The target is a DUF6673 domain-containing protein.

Target sequence: MMKDDLTIWHIHGLELPLDIEEADTVEKYEAALAQLEQDVPEDKSAGAAAYIRAYCKAFRTFYDTLFGEGTAEQIFSGIPDHARRYTAVYGEFLTFVAKQAAQSQAESMQLKKKYLPKGGRR

Starting nanobody, numbered sequentially rather than by an antibody scheme: QVQLVESGGGMVQPGGSLRLSCAASGFDFSKYNFSWVRRAPGKGPEWVSTISSYGFTKNYADSVKGRFTISRDNAKNTLYLQMNSLKPEDTALYYCAALPNPSVLAHWGQGTQVTVSS

Modelled complex:
């Protein structure tokens, strides 16, 4: 309640720091997203079970890249390879990122308004 | 290049409905996650809803849960927010955001105004 730190992701009892305004964090985040795109299967041609296992593994690698080895094991403790459950956790992660991005954008708009008059594209 | 254009705002009475749209161009829409964020006069930004590119996972702020529905049409490169049972507290400028990179310069639209009043 007293904690307004938008840079801490609260998930399954964990507190995972990620600050999107820090350059090293942005680089790591961009790399993790690129790897996730490569790793998530494009279709189910190899079969449904293989798809689900590869899908879940892609997200485990994503969180381990962002937060360190072993993080995904903690996030998904007691959860089987299950596409919908993994997707739900990603939805929570995206919500966390969106809240930070909204705050960062609002601050950027205030700076732009202060230093760039109306029609500031000149 | 990258453009996000919100539309569908307007004035409505409490209890009314609006559907917001966010038309996107200049990038591969299907690969992006999207959010709606709103900003009321004199207040900071408030996250409203997020939809993922994977599995259509949808998340909502408690203040709108059960009343708002986020959706996407990848064929039309368009994001939607269906807003039902609108309240005066929903009055705000509504932005869509594309979230591959959440840096300070993340892609945002100009916003569409929603005004809920008697």
């Amino acid at each position: 309640m007293m904690k307004d730190d938008l840079t801490i992701w609260h998930i399954h009892g964990l507190e995972l720091p990620l600050d999107i305004e820090e350059a090293d964090t942005v680089e790591k985040y961009e790399a993790a997203l690129a790897q996730l795109e490569q790793d998530v299967p494009e279709d189910k041609s190899a079969g449904a079970a293989a798809y689900i296992r590869a899908y879940c593994k892609a997200f485990r690698t994503f969180y381990d890249t962002l937060f360190g080895e072993g993080t995904a094991e903690q996030i998904f403790s007691g959860i089987p390879d299950h596409a919908r459950r993994y997707t739900a956790v990603y939805g929570e992660f995206l919500t966390f990122v969106a809240k930070q991005a909204a705050q960062s954008q609002a601050e950027s708009m205030q700076l732009k308004k202060k230093y760039l008059p109306k029609g500031g594209r000149r | 290049q990258v453009q996000l254009v919100e539309s569908g705002g307007g004035m409505v009475q409490p209890g009314g409905s609006l559907r917001l749209s966010c038309a996107a161009s200049g990038f591969d829409f299907s690969k992006y996650n999207f959010s709606w964020v709103r900003r009321a006069p004199g207040k900071g930004p408030e996250w409203v809803s997020t939809i993922s590119s994977y599995g259509f996972t949808k998340n909502y702020a408690d203040s709108v849960k059960g009343r708002f529905t986020i959706s996407r049409d990848n064929a039309k490169n368009t994001l939607y927010l269906q807003m039902n049972s609108l309240k005066p507290e929903d009055t705000a400028l509504y932005y869509c955001a594309a979230l591959p990179n959440p840096s300070v310069l993340a892609h945002w639209g100009q916003g569409t105004q929603v005004t809920v009043s008697s």

All structures and binding effects described here are computed, and only experiments could confirm them.

The first design makes the mutation N101->R in the binder's CDR3, where the asparagine rests against target E30. Predicted binding is essentially unchanged, and the starting nanobody remains the baseline. The arginine forms a salt bridge with E30, but the attraction may only repay the cost of shedding water and restraining a long side chain.

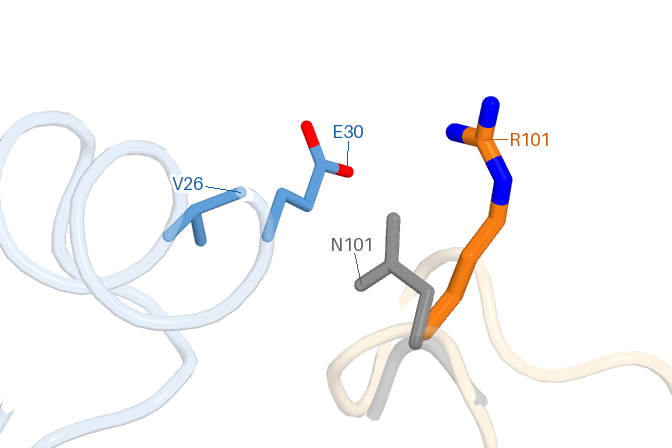
N101->R is shown with target V26 and E30, with the old side chain in gray, the new one in orange and target residues in blue. In every panel, a dashed line is a polar contact in that particular model; some don't hold up in repeat predictions, and the text doesn't count them.

In CDR2, Y54->D replaces a tyrosine that nestles among target L36, V40, F59 and Y90. This design is predicted to bind far more weakly and is dropped. It cannot be placed reliably on the target, so its contacts are uncertain. A short, charged aspartate is probably a poor substitute for an aromatic ring in such hydrophobic surroundings.

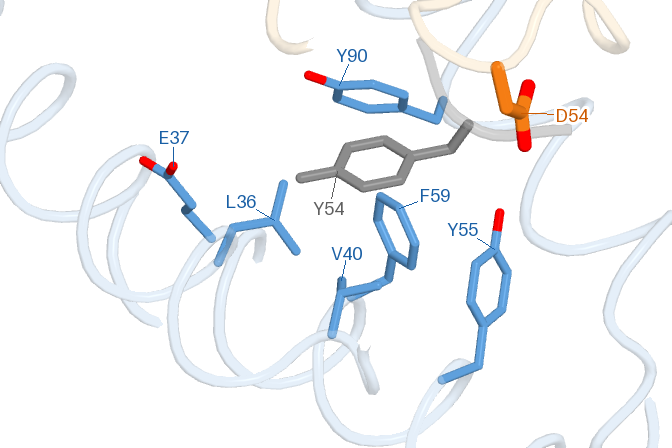
The Y54->D variant is laid onto the earlier design's pose, beside target L36, E37, V40, Y55, F59 and Y90.

S103->T adds a methyl group to a CDR3 serine that has no consistent contact with the target. The design is predicted to bind about as tightly as the baseline, which stays in place. Threonine finds no lasting partner either, and binder W108 loses its contact with target A101 at no evident cost.

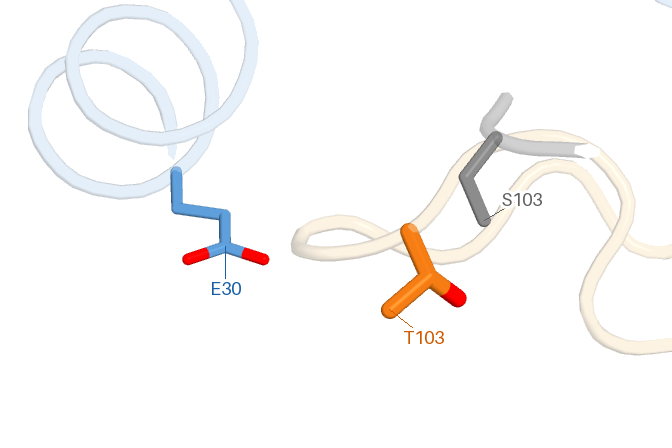
S103->T is shown near target E30, with the old binder laid onto the new pose.

The mutation N59->D puts a negative charge on a CDR2 residue that lies against target G91. The resulting nanobody is predicted to bind more weakly, so asparagine stays. The aspartate makes a hydrogen bond to target T95, while binder S52 loses contact with target Y90. Repulsion from the target's nearby E92 may outweigh the new bond.

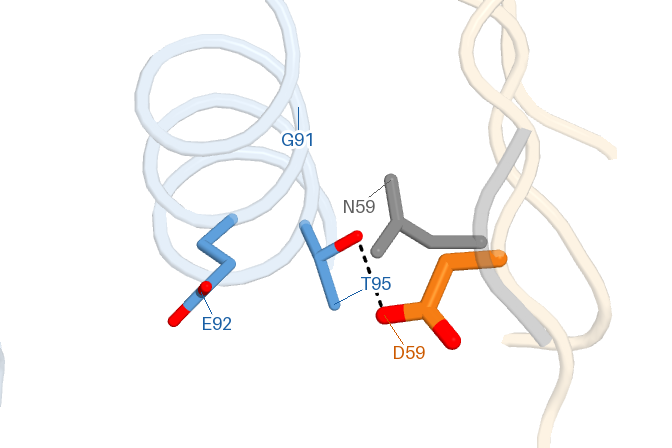
N59->D is shown with target G91, E92 and T95.

Binder P102, in CDR3, touches target I20 and Y29. With P102->T, the design is predicted to bind more tightly, and it becomes the baseline. The threonine lies against target E37, while binder V104 now meets I20, V26 and Y29. Elsewhere, binder N33 loses its hydrogen bond to target Y90, and binder T50 and S52 ease away from target L94 and Y90, respectively. Removing the rigid proline plausibly lets the loop rearrange and present V104 to a hydrophobic patch, a gain that seems to exceed these losses.

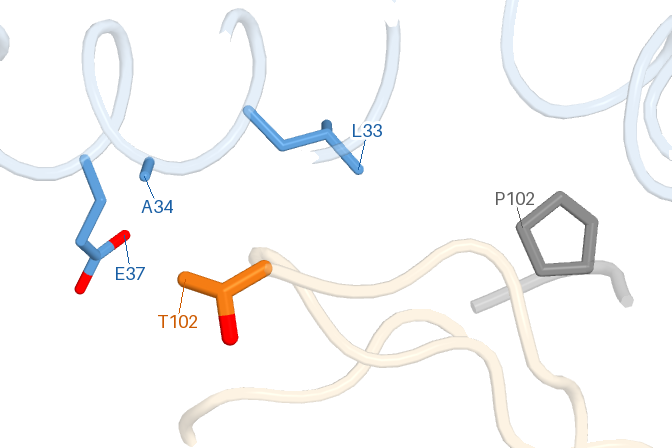
P102->T is shown with target L33, A34 and E37, with the old binder laid onto the new pose.

On this baseline, N33->H alters a CDR1 asparagine that sits against target L94. Predicted binding is much weaker, and the mutation is discarded. No dependable bound arrangement emerges, so contacts cannot explain the loss. One possibility is that the histidine ring needs more room than this site offers.

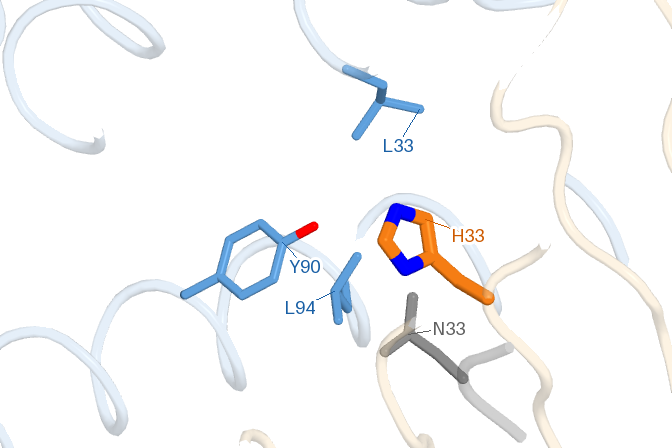
N33->H is shown with target L33, Y90 and L94.

A106->F enlarges a CDR3 alanine that only grazes target A101. This design is predicted to bind more tightly, so F106 joins T102 in the baseline. The ring spreads across target V97, A98 and A101, although binder V104 slips away from target I20. The likely benefit is that phenylalanine covers a nonpolar stretch of helix largely beyond the reach of alanine.

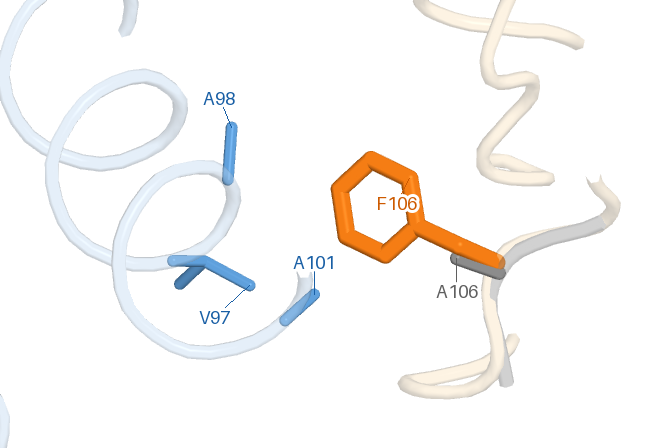
A106->F is shown with target V97, A98 and A101.

Binder V104 now contacts target V26, Y29 and E30, and its backbone makes a hydrogen bond to E30. The mutation V104->L lengthens it by one carbon. Tighter binding is predicted, and L104 is carried forward with T102 and F106. Leucine preserves the valine's interactions and also reaches target I20, which suggests that it fills the hydrophobic patch more completely without disturbing the backbone.

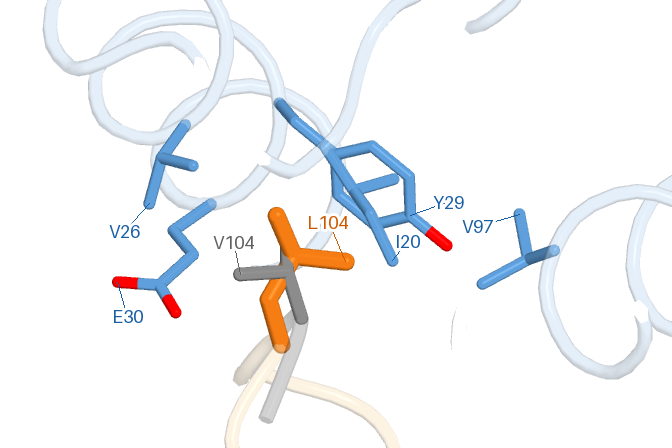
V104->L is shown with target I20, V26, Y29, E30 and V97.

S103->T returns in the altered CDR3, where the serine now makes a hydrogen bond to target E30. The prediction shows no clear change in binding, and serine is retained. Threonine stays in contact with E30 without that bond, and binder P45 gains contact with target Q103. Either the hydrogen bond is worth little or the new contacts offset its loss.

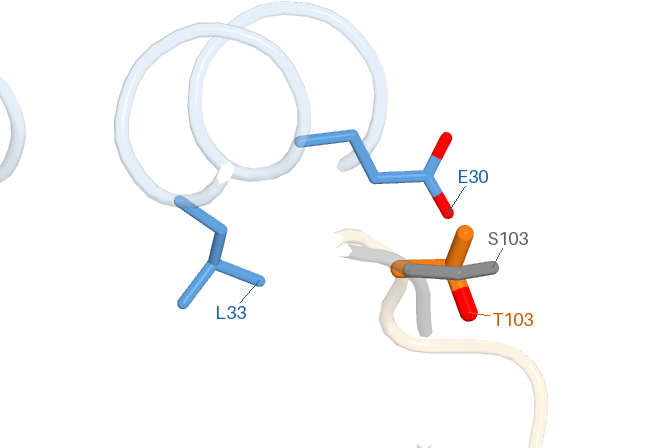
S103->T is shown with target E30 and L33.

N101->R is also repeated in a new setting, with the binder's asparagine now just brushing target L33 and E37. The design is predicted to bind about as well as the baseline and is not adopted. Arginine forms a salt bridge with E37, and binder S52 regains contact with target Y90. Whether the partner is E30 or E37, an ion pair from this position appears to bring little net benefit.

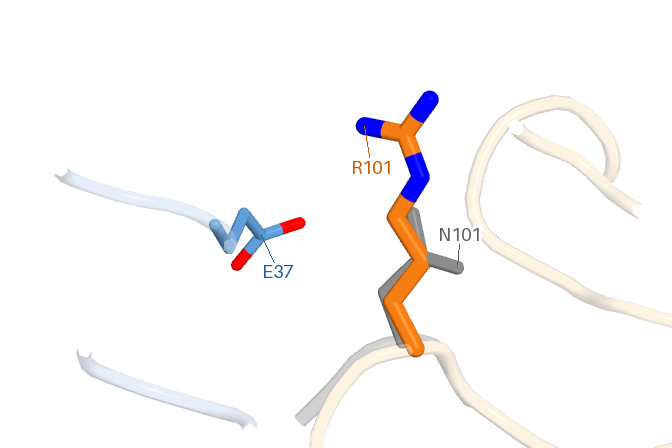
N101->R is shown with target E37.

In CDR1, K31->H replaces a lysine that forms a salt bridge with target E37 in the starting complex but hardly reaches it in the baseline. Predicted binding holds level, so lysine stays. Histidine makes a hydrogen bond to E37, perhaps merely replacing one that the glutamate would otherwise make with water.

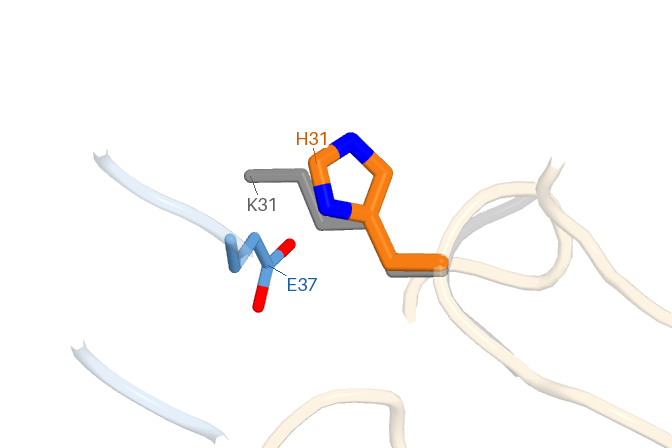
K31->H is shown with target E37.

The next design, S52->M, changes a CDR2 serine in only light contact with target T87 and L94. It is predicted to bind far more weakly and is set aside. Yet methionine touches target T87, Y90, G91 and L94, and binder Y54 gains a hydrogen bond to target E37. These contacts do not explain the result. The larger side chain may crowd the site, or the serine hydroxyl may help shape CDR2.

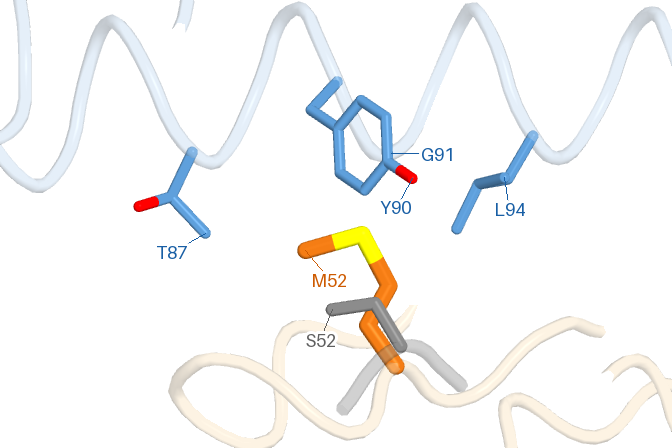
S52->M is shown with target T87, Y90, G91 and L94.

T50->Y introduces an aromatic ring where a CDR2 threonine skims target L94, T95 and A98. Much weaker binding is predicted, and the baseline stands. Tyrosine presses against those same residues, but the nanobody sits differently on the target. Binder P45 gains contacts with target Q103 and E107, and binder T57 with G91, while binder N33 leaves target L94 and binder V37 and P45 leave target A102. The ring seems to act as a wedge that disturbs the fit along the helix.

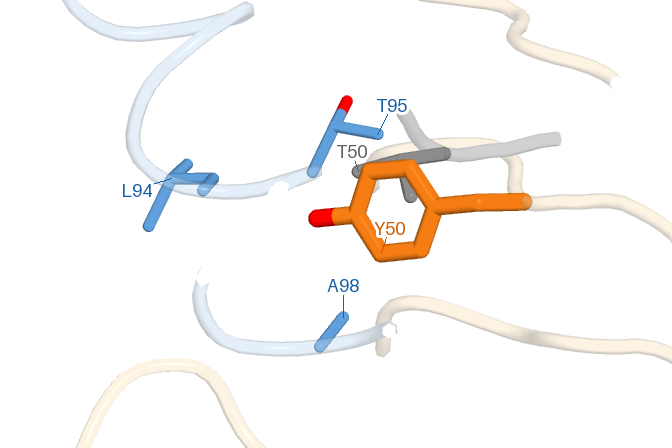
T50->Y is shown with target L94, T95 and A98.

S52->L places a branched side chain at the binder serine lying just within reach of target T87 and L94. The design is predicted to bind far more weakly than the baseline, so serine is kept. Leucine contacts target Y90, G91 and L94. Since methionine fares similarly, the trouble probably lies in what both mutations share: added bulk and a lost hydroxyl.

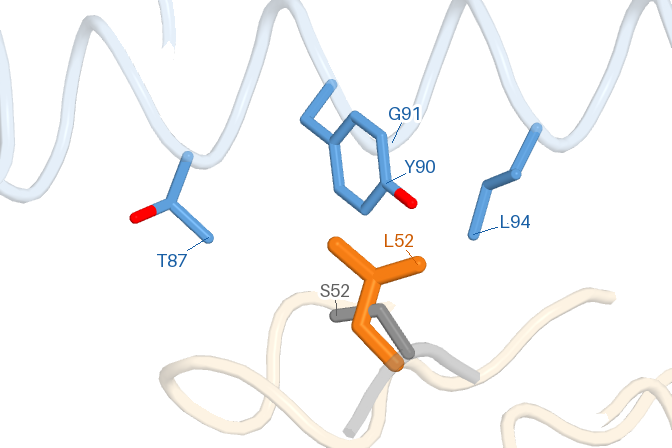
S52->L is shown with target T87, Y90, G91 and L94.

Binder T57, also in CDR2, leans on target T87. The mutation T57->L causes a large drop in predicted binding and is not kept. Leucine maintains the T87 contact and adds target A88, so the contacts offer no clear cause. Threonine's compact, beta-branched shape or its hydroxyl may support the local structure.

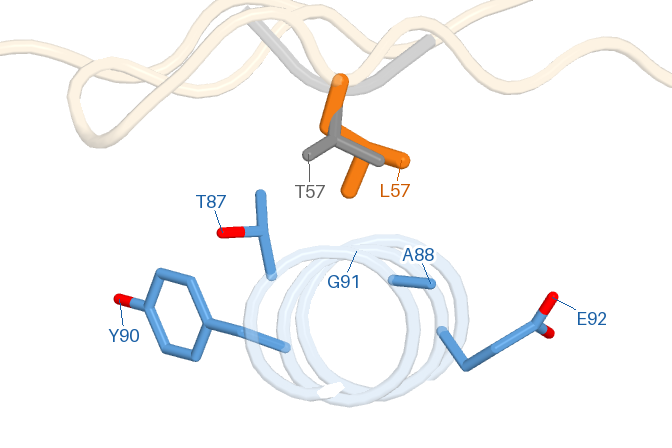
T57->L is shown with target T87, A88, Y90, G91 and E92.

S103->Y puts a large ring in place of the CDR3 serine that is hydrogen-bonded to target E30. This nanobody is predicted to bind much more weakly, leaving the baseline unchanged. Tyrosine contacts the target's S104 instead, while binder T102 loses target E37 and binder L104 loses target I20 and V26. Contacts regained by binder K31, N33 and T50 do not compensate. Because threonine is tolerated here even without the hydrogen bond, the likelier cause is that the ring's bulk displaces the loop.

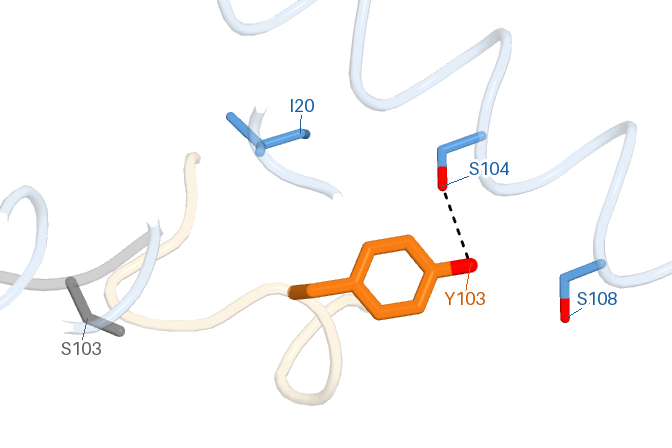
S103->Y is shown with target I20, S104 and S108, with the old binder laid onto the new pose.

The best design overall combines P102->T, A106->F and V104->L. It is predicted to bind far more tightly than the starting nanobody, and its interface is modelled with confidence.

Final sequence: QVQLVESGGGMVQPGGSLRLSCAASGFDFSKYNFSWVRRAPGKGPEWVSTISSYGFTKNYADSVKGRFTISRDNAKNTLYLQMNSLKPEDTALYYCAALPNTSLLFHWGQGTQVTVSS

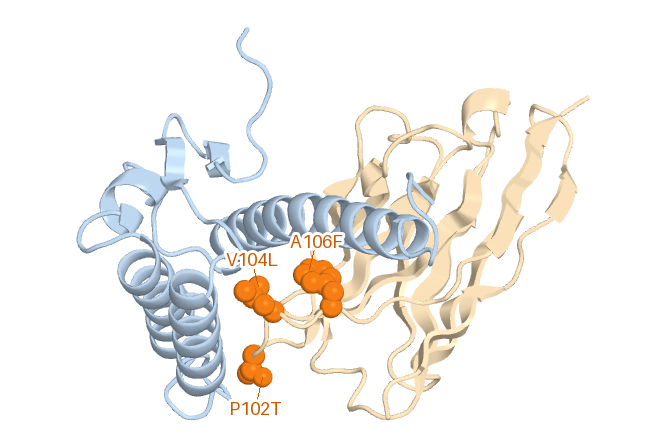
The whole final complex is shown with the target in pale blue, the binder in pale orange and the side chains that differ from the start as orange spheres.

Against this target, the predictions favor a CDR3 that covers nonpolar surface. Leucine at binder position 104 spans target I20, V26 and Y29 while its backbone bonds to E30, and phenylalanine at 106 covers target V97, A98 and A101. Threonine is preferred to proline at 102, where it meets target E37 and probably allows the loop to settle. Position 103 accepts a small serine or threonine, but not tyrosine.

Elsewhere, the predictions favor preserving the existing fit. The binder's aromatic Y54 belongs among target L36, V40, F59 and Y90. Compact, uncharged polar residues suit binder positions 33, 50, 52, 57 and 59, which face the target helix around T87 to A98. Framework residues V37, P45, W47 and W108 extend the interface over the target's T95 to A106, although no mutation tests their contribution.

The changes to avoid are aspartate at binder position 54 or 59 and bulky replacements at 33, 50, 52, 57 or 103. New salt bridges or hydrogen bonds from binder positions 31 and 101 to the target's glutamates leave predicted binding about the same. A larger side chain appears to help where it reaches uncovered hydrophobic surface while leaving the rest of the binder seated.